Antibody Fv variants against a Derxia DUF1488 family protein

The target was a DUF1488 family protein from Derxia, possibly a single domain of it.

Target sequence: MERSGPLHEHWLWLRLRDASGKRVTYLIERETLIALEGAEFSDLDQAYERHTDRIETAARQRFDAAGHGDAIVLTLDDLDGIG

Starting Fv, numbered sequentially along each chain: VH: QVQLVQSGAEVKKPGSSVKVSCKASGGIFSDFIISWVRQAPGQGLEWMGWIFRFVDATNYAQKFQGRVIITADESSNTAYMELNSLKSEDTAVYYCAKIHFWTERIGGKRRSVKTFIWGQGTMVTVSS VL: DIVLTQTPLSLPVSLGDQASISCRSSQSLLQSSGNTQLHWYLQKPGQSPKLLIYKVSNRDSGVPDRFSGSGSGTDFTLKISRVEAEDLGVYFCSQMKNGLRATFGAGTKLELK

Folding the sequences together gives this model.
Amino acid sequence: MERSGPLHEHWLWLRLRDASGKRVTYLIERETLIALEGAEFSDLDQAYERHTDRIETAARQRFDAAGHGDAIVLTLDDLDGIG
Amino acid sequence: QVQLVQSGAEVKKPGSSVKVSCKASGGIFSDFIISWVRQAPGQGLEWMGWIFRFVDATNYAQKFQGRVIITADESSNTAYMELNSLKSEDTAVYYCAKIHFWTERIGGKRRSVKTFIWGQGTMVTVSS
Amino acid sequence: DIVLTQTPLSLPVSLGDQASISCRSSQSLLQSSGNTQLHWYLQKPGQSPKLLIYKVSNRDSGVPDRFSGSGSGTDFTLKISRVEAEDLGVYFCSQMKNGLRATFGAGTKLELK
């Protein structure tokens, strides 16, 4: 899981790659993280650090259906683990 | 003020390709999420995909996967939509649209608004 | 994809009439955050769509108060209290519940009888 790159005011983003070089980009809107954390929300970086496992799990669940170079927006439903 | 200006109308034969341009102004182009939406004569609007240069990412509607290529040239502030293997059913006005974000406070909560600002449209006619 | 069904597809009116346009969604547009990205656009003849109402009921800047939006979940309505000539055109609802993917209603043509 890679999260290096430019910071954005409204979007948390991360990338997954597999051994074949397939890459998928994931975007999480600031509003989604605010809804997840409520009053505890401070900024995107701290929200990611608090929820790394949840976010990465949601991204992995969507990886196989995606194509190389695709981008996916993860919603609050994706992060809450609703199947 | 954001403005999107598209290339002119095109007439194409079945089996060929079209590439429509969309020049953006009135903001930082890399922050724009540019969507492409088409409208066949007498029909509704059909979303095709988007590009977000900030993270070099694209997303395509499944119907167009494999036929559409959305690109952008940051040096000219221009997005492009290329549709390949054209059929008569692809006759439509093609719009580029910027996703316009803002937030509003409602009951002490900040809620996002995600709307479209549209270009003028480009008519593409596919006929044999 | 979320299907938006608009009714009617054609709405003939006289100037001064009240008009009502329905948009029904194949699934609830209420996001887990409590937000609803259901918008209305007006496309006048020969023009691109322009935002009219955002998030169900909020008029965009410069939109007259004769336009109102309402609804929740799967059922949404746009009303025009007194139709004027400048209101003629095609009205579209749109949604963006699942990230940045959008779908649109088929449109309602508001036209003179």
């Amino acid at each position: 899981m890679e999260r290096s790159g430019p910071l954005h005011e409204h979007w948390l983003w991360l990338r997954l790659r597999d051994a074949s070089g397939k890459r998928v980009t994931y975007l999480i809107e600031r509003e989604t993280l605010i809804a997840l954390e409520g009053a505890e929300f401070s900024d995107l970086d701290q929200a990611y650090e608090r929820h790394t496992d949840r976010i990465e799990t949601a991204a992995r669940q969507r990886f196989d259906a995606a194509g190389h170079g695709d981008a996916i927006v993860l919603t609050l439903d994706d992060l809450d683990g609703i199947g | 003020q954001v403005q999107l200006v598209q290339s002119g109308a095109e007439v194409k034969k079945p089996g060929s390709s079209v590439k429509v341009s969309c020049k953006a102004s009135g903001g930082i182009f890399s922050d724009f999420i540019i969507s492409w939406v088409r409208q066949a004569p007498g029909q509704g609007l059909e979303w095709m995909g988007w590009i977000f240069r900030f993270v070099d990412a694209t997303n395509y509607a499944q119907k167009f996967q494999g036929r559409v290529i959305i690109t952008a040239d940051e040096s000219s502030n221009t997005a492009y939509m290329e549709l390949n293997s054209l059929k008569s059913e692809d006759t439509a006005v093609y719009y580029c649209a910027k996703i316009h974000f803002w937030t509003e406070r409602i009951g002490g909560k900040r809620r996002s608004v995600k709307t479209f600002i549209w270009g003028q449209g480009t008519m593409v006619t596919v006929s044999s | 994809d979320i299907v938006l069904t608009q009714t009617p597809l054609s709405l003939p009116v006289s100037l001064g009439d009240q008009a009502s346009i329905s948009c029904r969604s194949s699934q609830s547009l209420l996001q887990s955050s409590g937000n609803t990205q259901l918008h209305w656009y007006l496309q006048k003849p020969g023009q691109s769509p322009k935002l009219l109402i955002y998030k169900v009921s909020n008029r965009d800047s410069g939109v007259p108060d004769r336009f109102s939006g309402s609804g929740s979940g799967t059922d949404f309505t746009l009303k025009i209290s007194r139709v004027e000539a400048e209101d003629l055109g095609v009205y579209f609802c749109s949604q963006m519940k699942n990230g940045l993917r959008a779908t649109f209603g088929a449109g309602t043509k508001l036209e003179l009888k």

Every structure and binding verdict here came from computation, and none was measured experimentally.

VL Leu100→Ile, in CDR-L3, was called worse for predicted binding. Leucine had packed against Trp11 and Val73 on the target's strands, and with isoleucine the complex could not be modelled with confidence. The two are equally large and hydrophobic, so branching next to the backbone may have spoiled the fit.

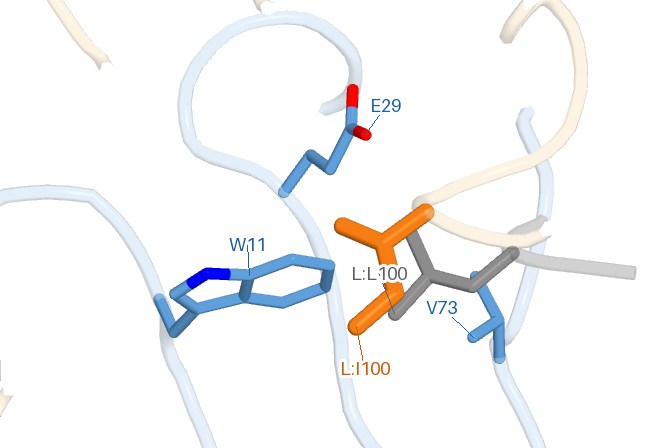
VL Leu100→Ile beside target Trp11, Glu29 and Val73, with the old side chain gray, the new one orange and target residues blue. In every panel, a dashed line is a polar contact in that particular model; only those that persist from model to model count as bonds in the text.

The VH Phe101→Leu mutation in CDR-H3 boosted predicted affinity. Phenylalanine had only grazed target Trp11 and Glu29, whereas leucine packed against His10 and Trp11, probably because a smaller, more flexible side chain could settle there. The gain came even though VH Lys114 lost its packing on target Glu29 and VH Arg110 moved near the like-charged target Arg30. This variant became the template.

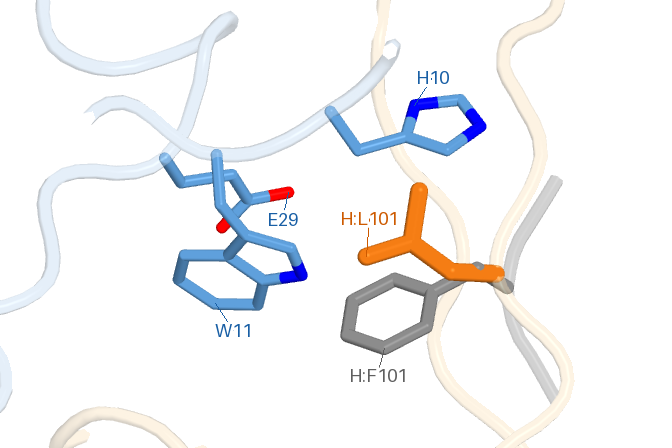
VH Phe101→Leu with target His10, Trp11 and Glu29.

No effect on affinity was expected from VH Asp31→Gln in CDR-H1. The longer, neutral glutamine packed on target His8, a loop residue that aspartate had only brushed. That contact apparently added little, and the template kept aspartate.

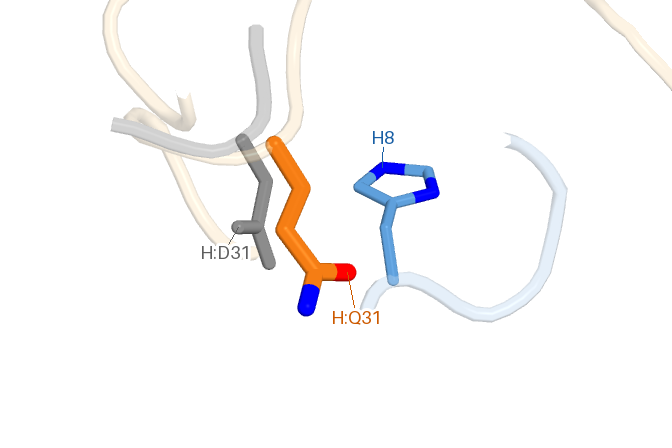
VH Asp31→Gln with target His8.

The VL Met96→Tyr change in CDR-L3 seemed to hurt modelled binding, and it was dropped. Neither residue made steady contact with the target, so the contacts did not explain the loss. The bulky ring may have disturbed packing within the Fv.

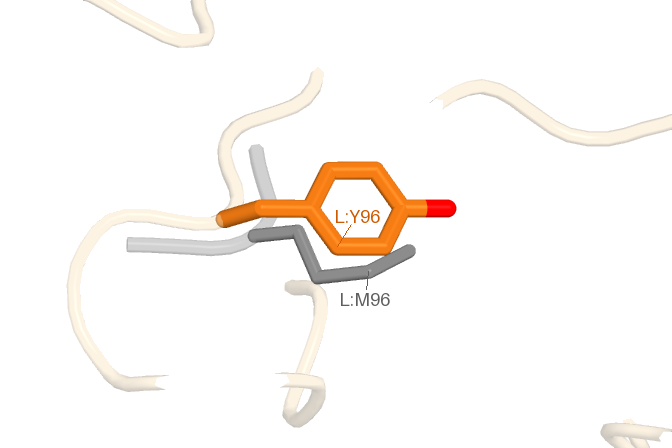
VL Met96→Tyr, with no target residue close enough to be drawn.

For VH Phe54→Ile in CDR-H2, the predicted call was worse. Phenylalanine had lain against target Pro6, Leu7 and His8, and the isoleucine variant gave no reliable binding mode. Hydrophobicity alone was evidently insufficient; this stretch probably needed the reach and flat face of the ring. Phenylalanine stayed.

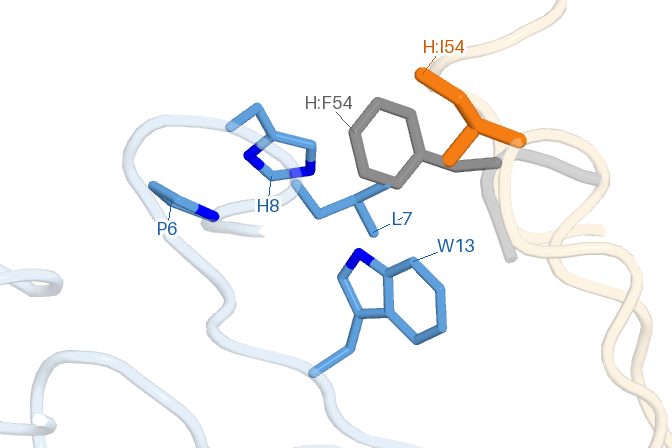
VH Phe54→Ile with target Pro6, Leu7, His8 and Trp13.

The VH Phe52→Leu mutation, also in CDR-H2, compromised predicted affinity and was not kept. Phenylalanine had spanned target His8, Trp11 and Leu27. Leucine held Leu27 and picked up Leu7, but let go of both aromatic partners. Other contacts went too: VH Phe54 with target Pro6, VH Val55 with target Leu27, and the hydrogen bond from VH Ser112 to target Glu29. The ring may have helped seat the wider interface.

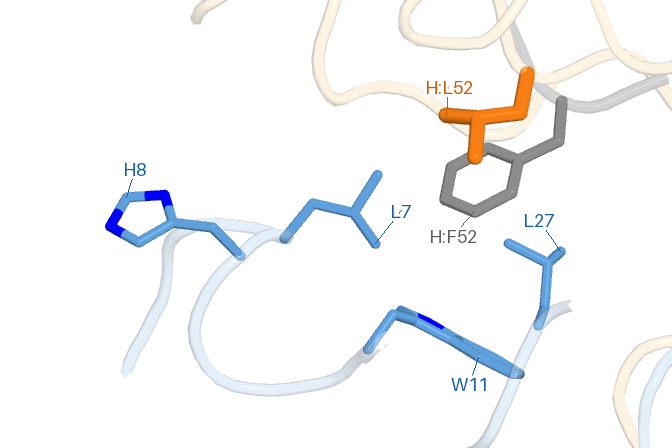
VH Phe52→Leu with target Leu7, His8, Trp11 and Leu27.

The expected effect on affinity of VH Arg111→Thr in CDR-H3 was negligible. Both residues made only glancing contact with target Glu31. Despite the nearby acid, arginine's positive charge appeared to contribute little, and the template was unchanged.

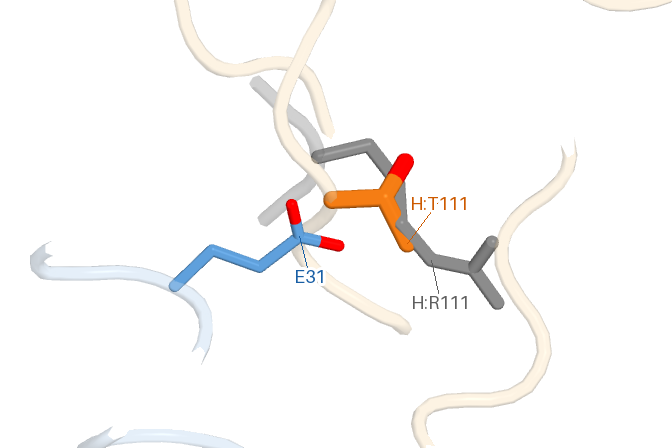
VH Arg111→Thr with target Glu31.

The VH Phe52→Gln change appeared to hurt in the predictions and was discarded. Glutamine packed only on target Leu7, giving up His8, Trp11 and Leu27. VH Phe54 came off target Pro6 and His8, and VH Val55 traded target Thr25 for Leu7. New packing between VH Asp31 and target His8 did not compensate. A flexible polar amide was probably a poor match for this largely nonpolar site.

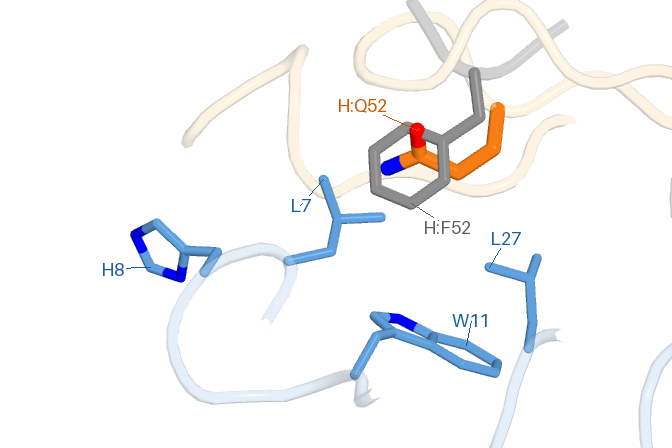
VH Phe52→Gln with target Leu7, His8, Trp11 and Leu27.

VH Asn59→Met in CDR-H2 was called no different in predicted binding. Asparagine had hydrogen-bonded to the backbone of target Ala71, which methionine hardly reached. The bond therefore looked dispensable, perhaps because water could replace it, but asparagine remained in the template.

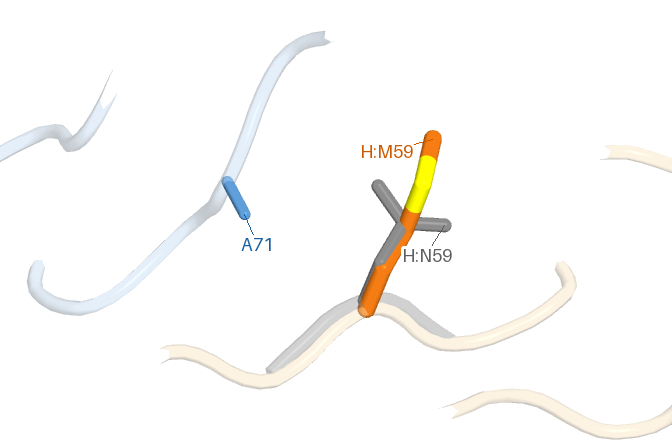
VH Asn59→Met with target Ala71.

The VH Ser112→Pro mutation in CDR-H3 severely compromised predicted affinity. Serine had hydrogen-bonded to target Glu29 and Glu31, and also held Glu31 through its backbone and by packing. The proline variant could not be placed confidently on the target. Proline has neither a hydroxyl nor a backbone NH to offer these acids, and it restricts the loop's shape; any of these could have mattered. Serine stayed.

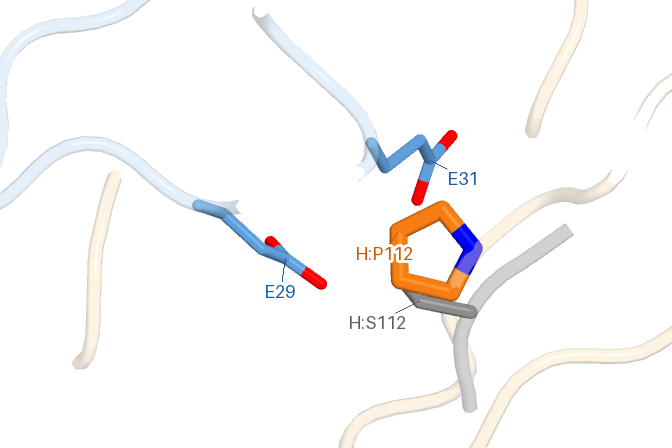
VH Ser112→Pro, laid onto the template's pose, with target Glu29 and Glu31.

No real effect on affinity was predicted for VH Ile33→Leu in CDR-H1. Isoleucine had packed against target Trp11, while leucine only skimmed it. With VH Phe52, VH Leu101 and VL Leu100 also around that tryptophan in the template, one looser contact may have been affordable. Isoleucine was retained.

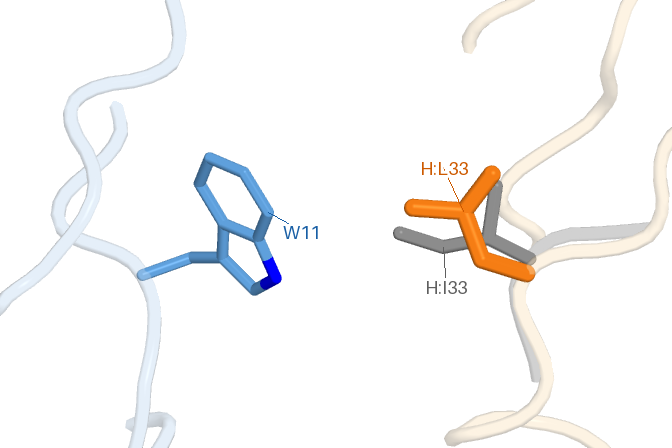
VH Ile33→Leu with target Trp11.

The VH Ala57→Ser change in CDR-H2 seemed to do nothing for modelled binding. Alanine had packed on target Thr25; serine hydrogen-bonded to it and packed on Ala71. The new bond may only have repaid the cost of taking the hydroxyl out of water. The template kept alanine.

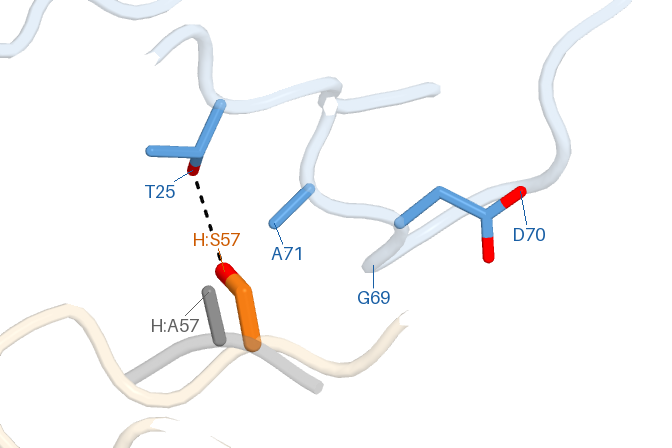
VH Ala57→Ser with target Thr25, Gly69, Asp70 and Ala71.

VH Val55→Ala in CDR-H2 was called far better for predicted binding. Valine had packed on target Trp13, Thr25 and Leu27, with a backbone hydrogen bond to Arg15. Alanine kept only the Trp13 packing and the Arg15 bond, but its neighbours gained. VH Phe54 formed a backbone hydrogen bond to target Trp13, and VH Asp31 gained both packing and a backbone hydrogen bond with target His8. A backbone bond between VH Thr58 and target Ala71 was lost. Removing two methyl groups probably let the loop sit more snugly against the Trp13 strand. This variant became the template, carrying VH Leu101 with it.

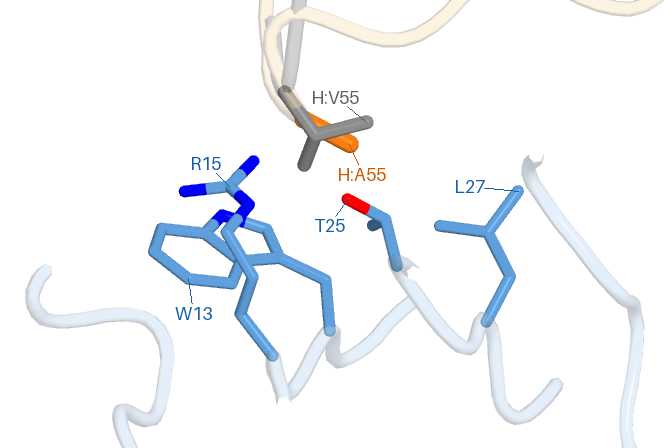
VH Val55→Ala with target Trp13, Arg15, Thr25 and Leu27.

The VH Ala57→Tyr mutation sharply compromised predicted affinity and was rejected. Alanine had rested against target Thr25, and tyrosine left no trustworthy model of the complex. Since serine had been tolerated here, the likely problem was the size of the ring rather than its hydroxyl.

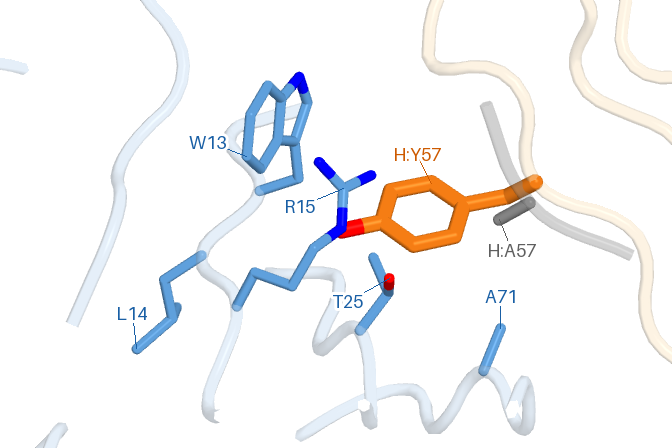
VH Ala57→Tyr, laid onto the template's pose, with target Trp13, Leu14, Arg15, Thr25 and Ala71.

The predicted effect on affinity of VH Phe52→His was strongly detrimental. Histidine kept target Leu27 but exchanged His8 and Trp11 for Trp13, and the Fv shifted on the target. VH Asp31 and VH Trp50 found new packing on target His10 and Val73, respectively, while both backbone bonds gained with VH Ala55 disappeared. Taken with leucine and glutamine, this suggested that the site needed a ring that was both large and nonpolar. Phenylalanine stayed.

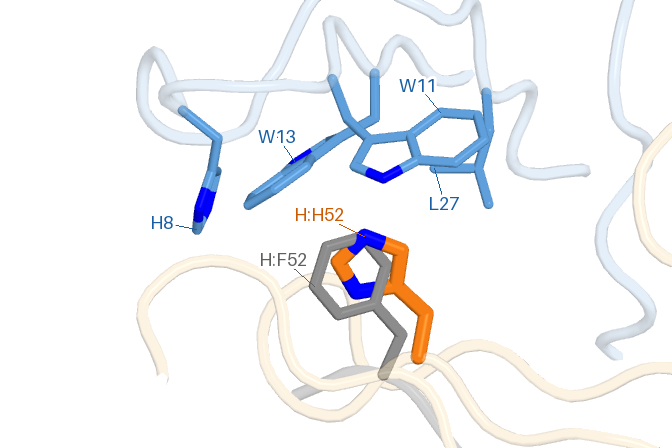
VH Phe52→His with target His8, Trp11, Trp13 and Leu27.

The VL Ser33→Thr change in CDR-L1 seemed to help modelled binding. Serine had hydrogen-bonded to target Glu31 in the starting design, but in the current template it merely brushed Leu76. Threonine made the Glu31 bond and packed on Ala35 and Leu76, all helical residues, while VL Asn35 gained packing on target Glu31. The added methyl probably filled a small nonpolar space and steadied the hydroxyl. This variant became the template.

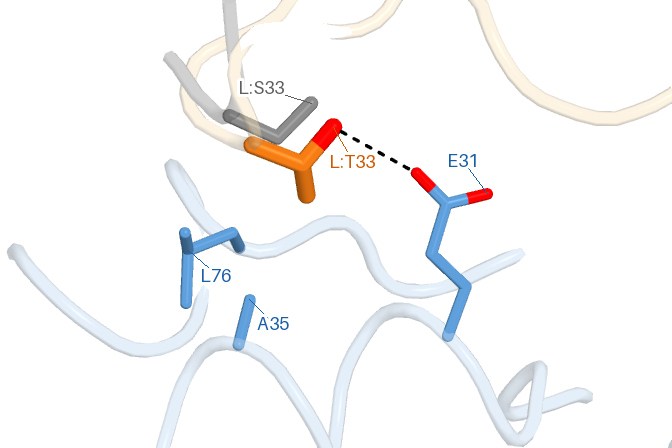
VL Ser33→Thr with target Glu31, Ala35 and Leu76.

For VL Thr33→Tyr, the call on predicted affinity was worse. Tyrosine packed on target Glu31, Ala35 and Leu76 but lost the hydrogen bond, probably because its hydroxyl lay too far from the backbone. VL Asn35 and VH Lys114 also lost their packing on target Glu31 and Glu29, respectively. VH Arg110 gained packing and a salt bridge with target Glu40, which did not offset the losses. Threonine stayed.

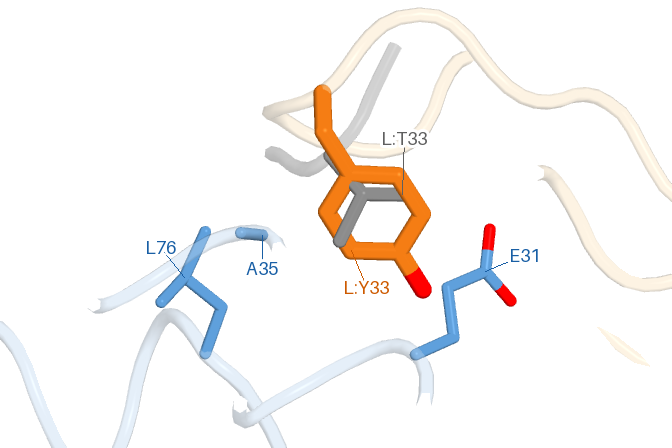
VL Thr33→Tyr with target Glu31, Ala35 and Leu76.

The best design overall carried VH Phe101→Leu, VH Val55→Ala and VL Ser33→Thr. It was predicted to bind far better than the starting Fv, with a confidently modelled interface.

Final Fv: VH: QVQLVQSGAEVKKPGSSVKVSCKASGGIFSDFIISWVRQAPGQGLEWMGWIFRFADATNYAQKFQGRVIITADESSNTAYMELNSLKSEDTAVYYCAKIHLWTERIGGKRRSVKTFIWGQGTMVTVSS VL: DIVLTQTPLSLPVSLGDQASISCRSSQSLLQSTGNTQLHWYLQKPGQSPKLLIYKVSNRDSGVPDRFSGSGSGTDFTLKISRVEAEDLGVYFCSQMKNGLRATFGAGTKLELK

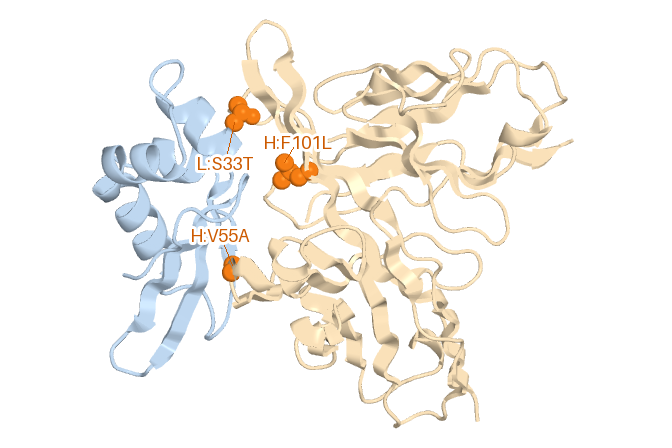
The whole final complex, with the target pale blue, the Fv pale orange and the side chains that differ from the start as orange spheres.

The predictions favored closely fitted nonpolar side chains around target Trp11 and the adjoining loop: phenylalanine at VH 52 and 54, and leucine at VH 101 and VL 100. Against the strands bearing target Trp13 and Thr25 they favored small residues, with alanine at VH 55 and alanine or serine at VH 57. Target Glu29 and Glu31 were best served by short hydrogen-bond donors, namely serine at VH 112 and threonine at VL 33, whose methyl suited the neighbouring Ala35 and Leu76. VH Trp50, VH Lys114, VL Ser32 and VL Asn35 also held the modelled interface, but were never varied.

VH 31, 33, 59 and 111 each tolerated the one substitution tried, without predicted gain. The predictions argued against smaller or more polar replacements for the CDR-H2 phenylalanines, isoleucine at VL 100, proline at VH 112, and tyrosine at VH 57, VL 33 or VL 96. Overall, they rewarded modest changes in side-chain size that improved the fit while keeping the aromatic contacts of CDR-H2 and the hydrogen bonds to the target's glutamates.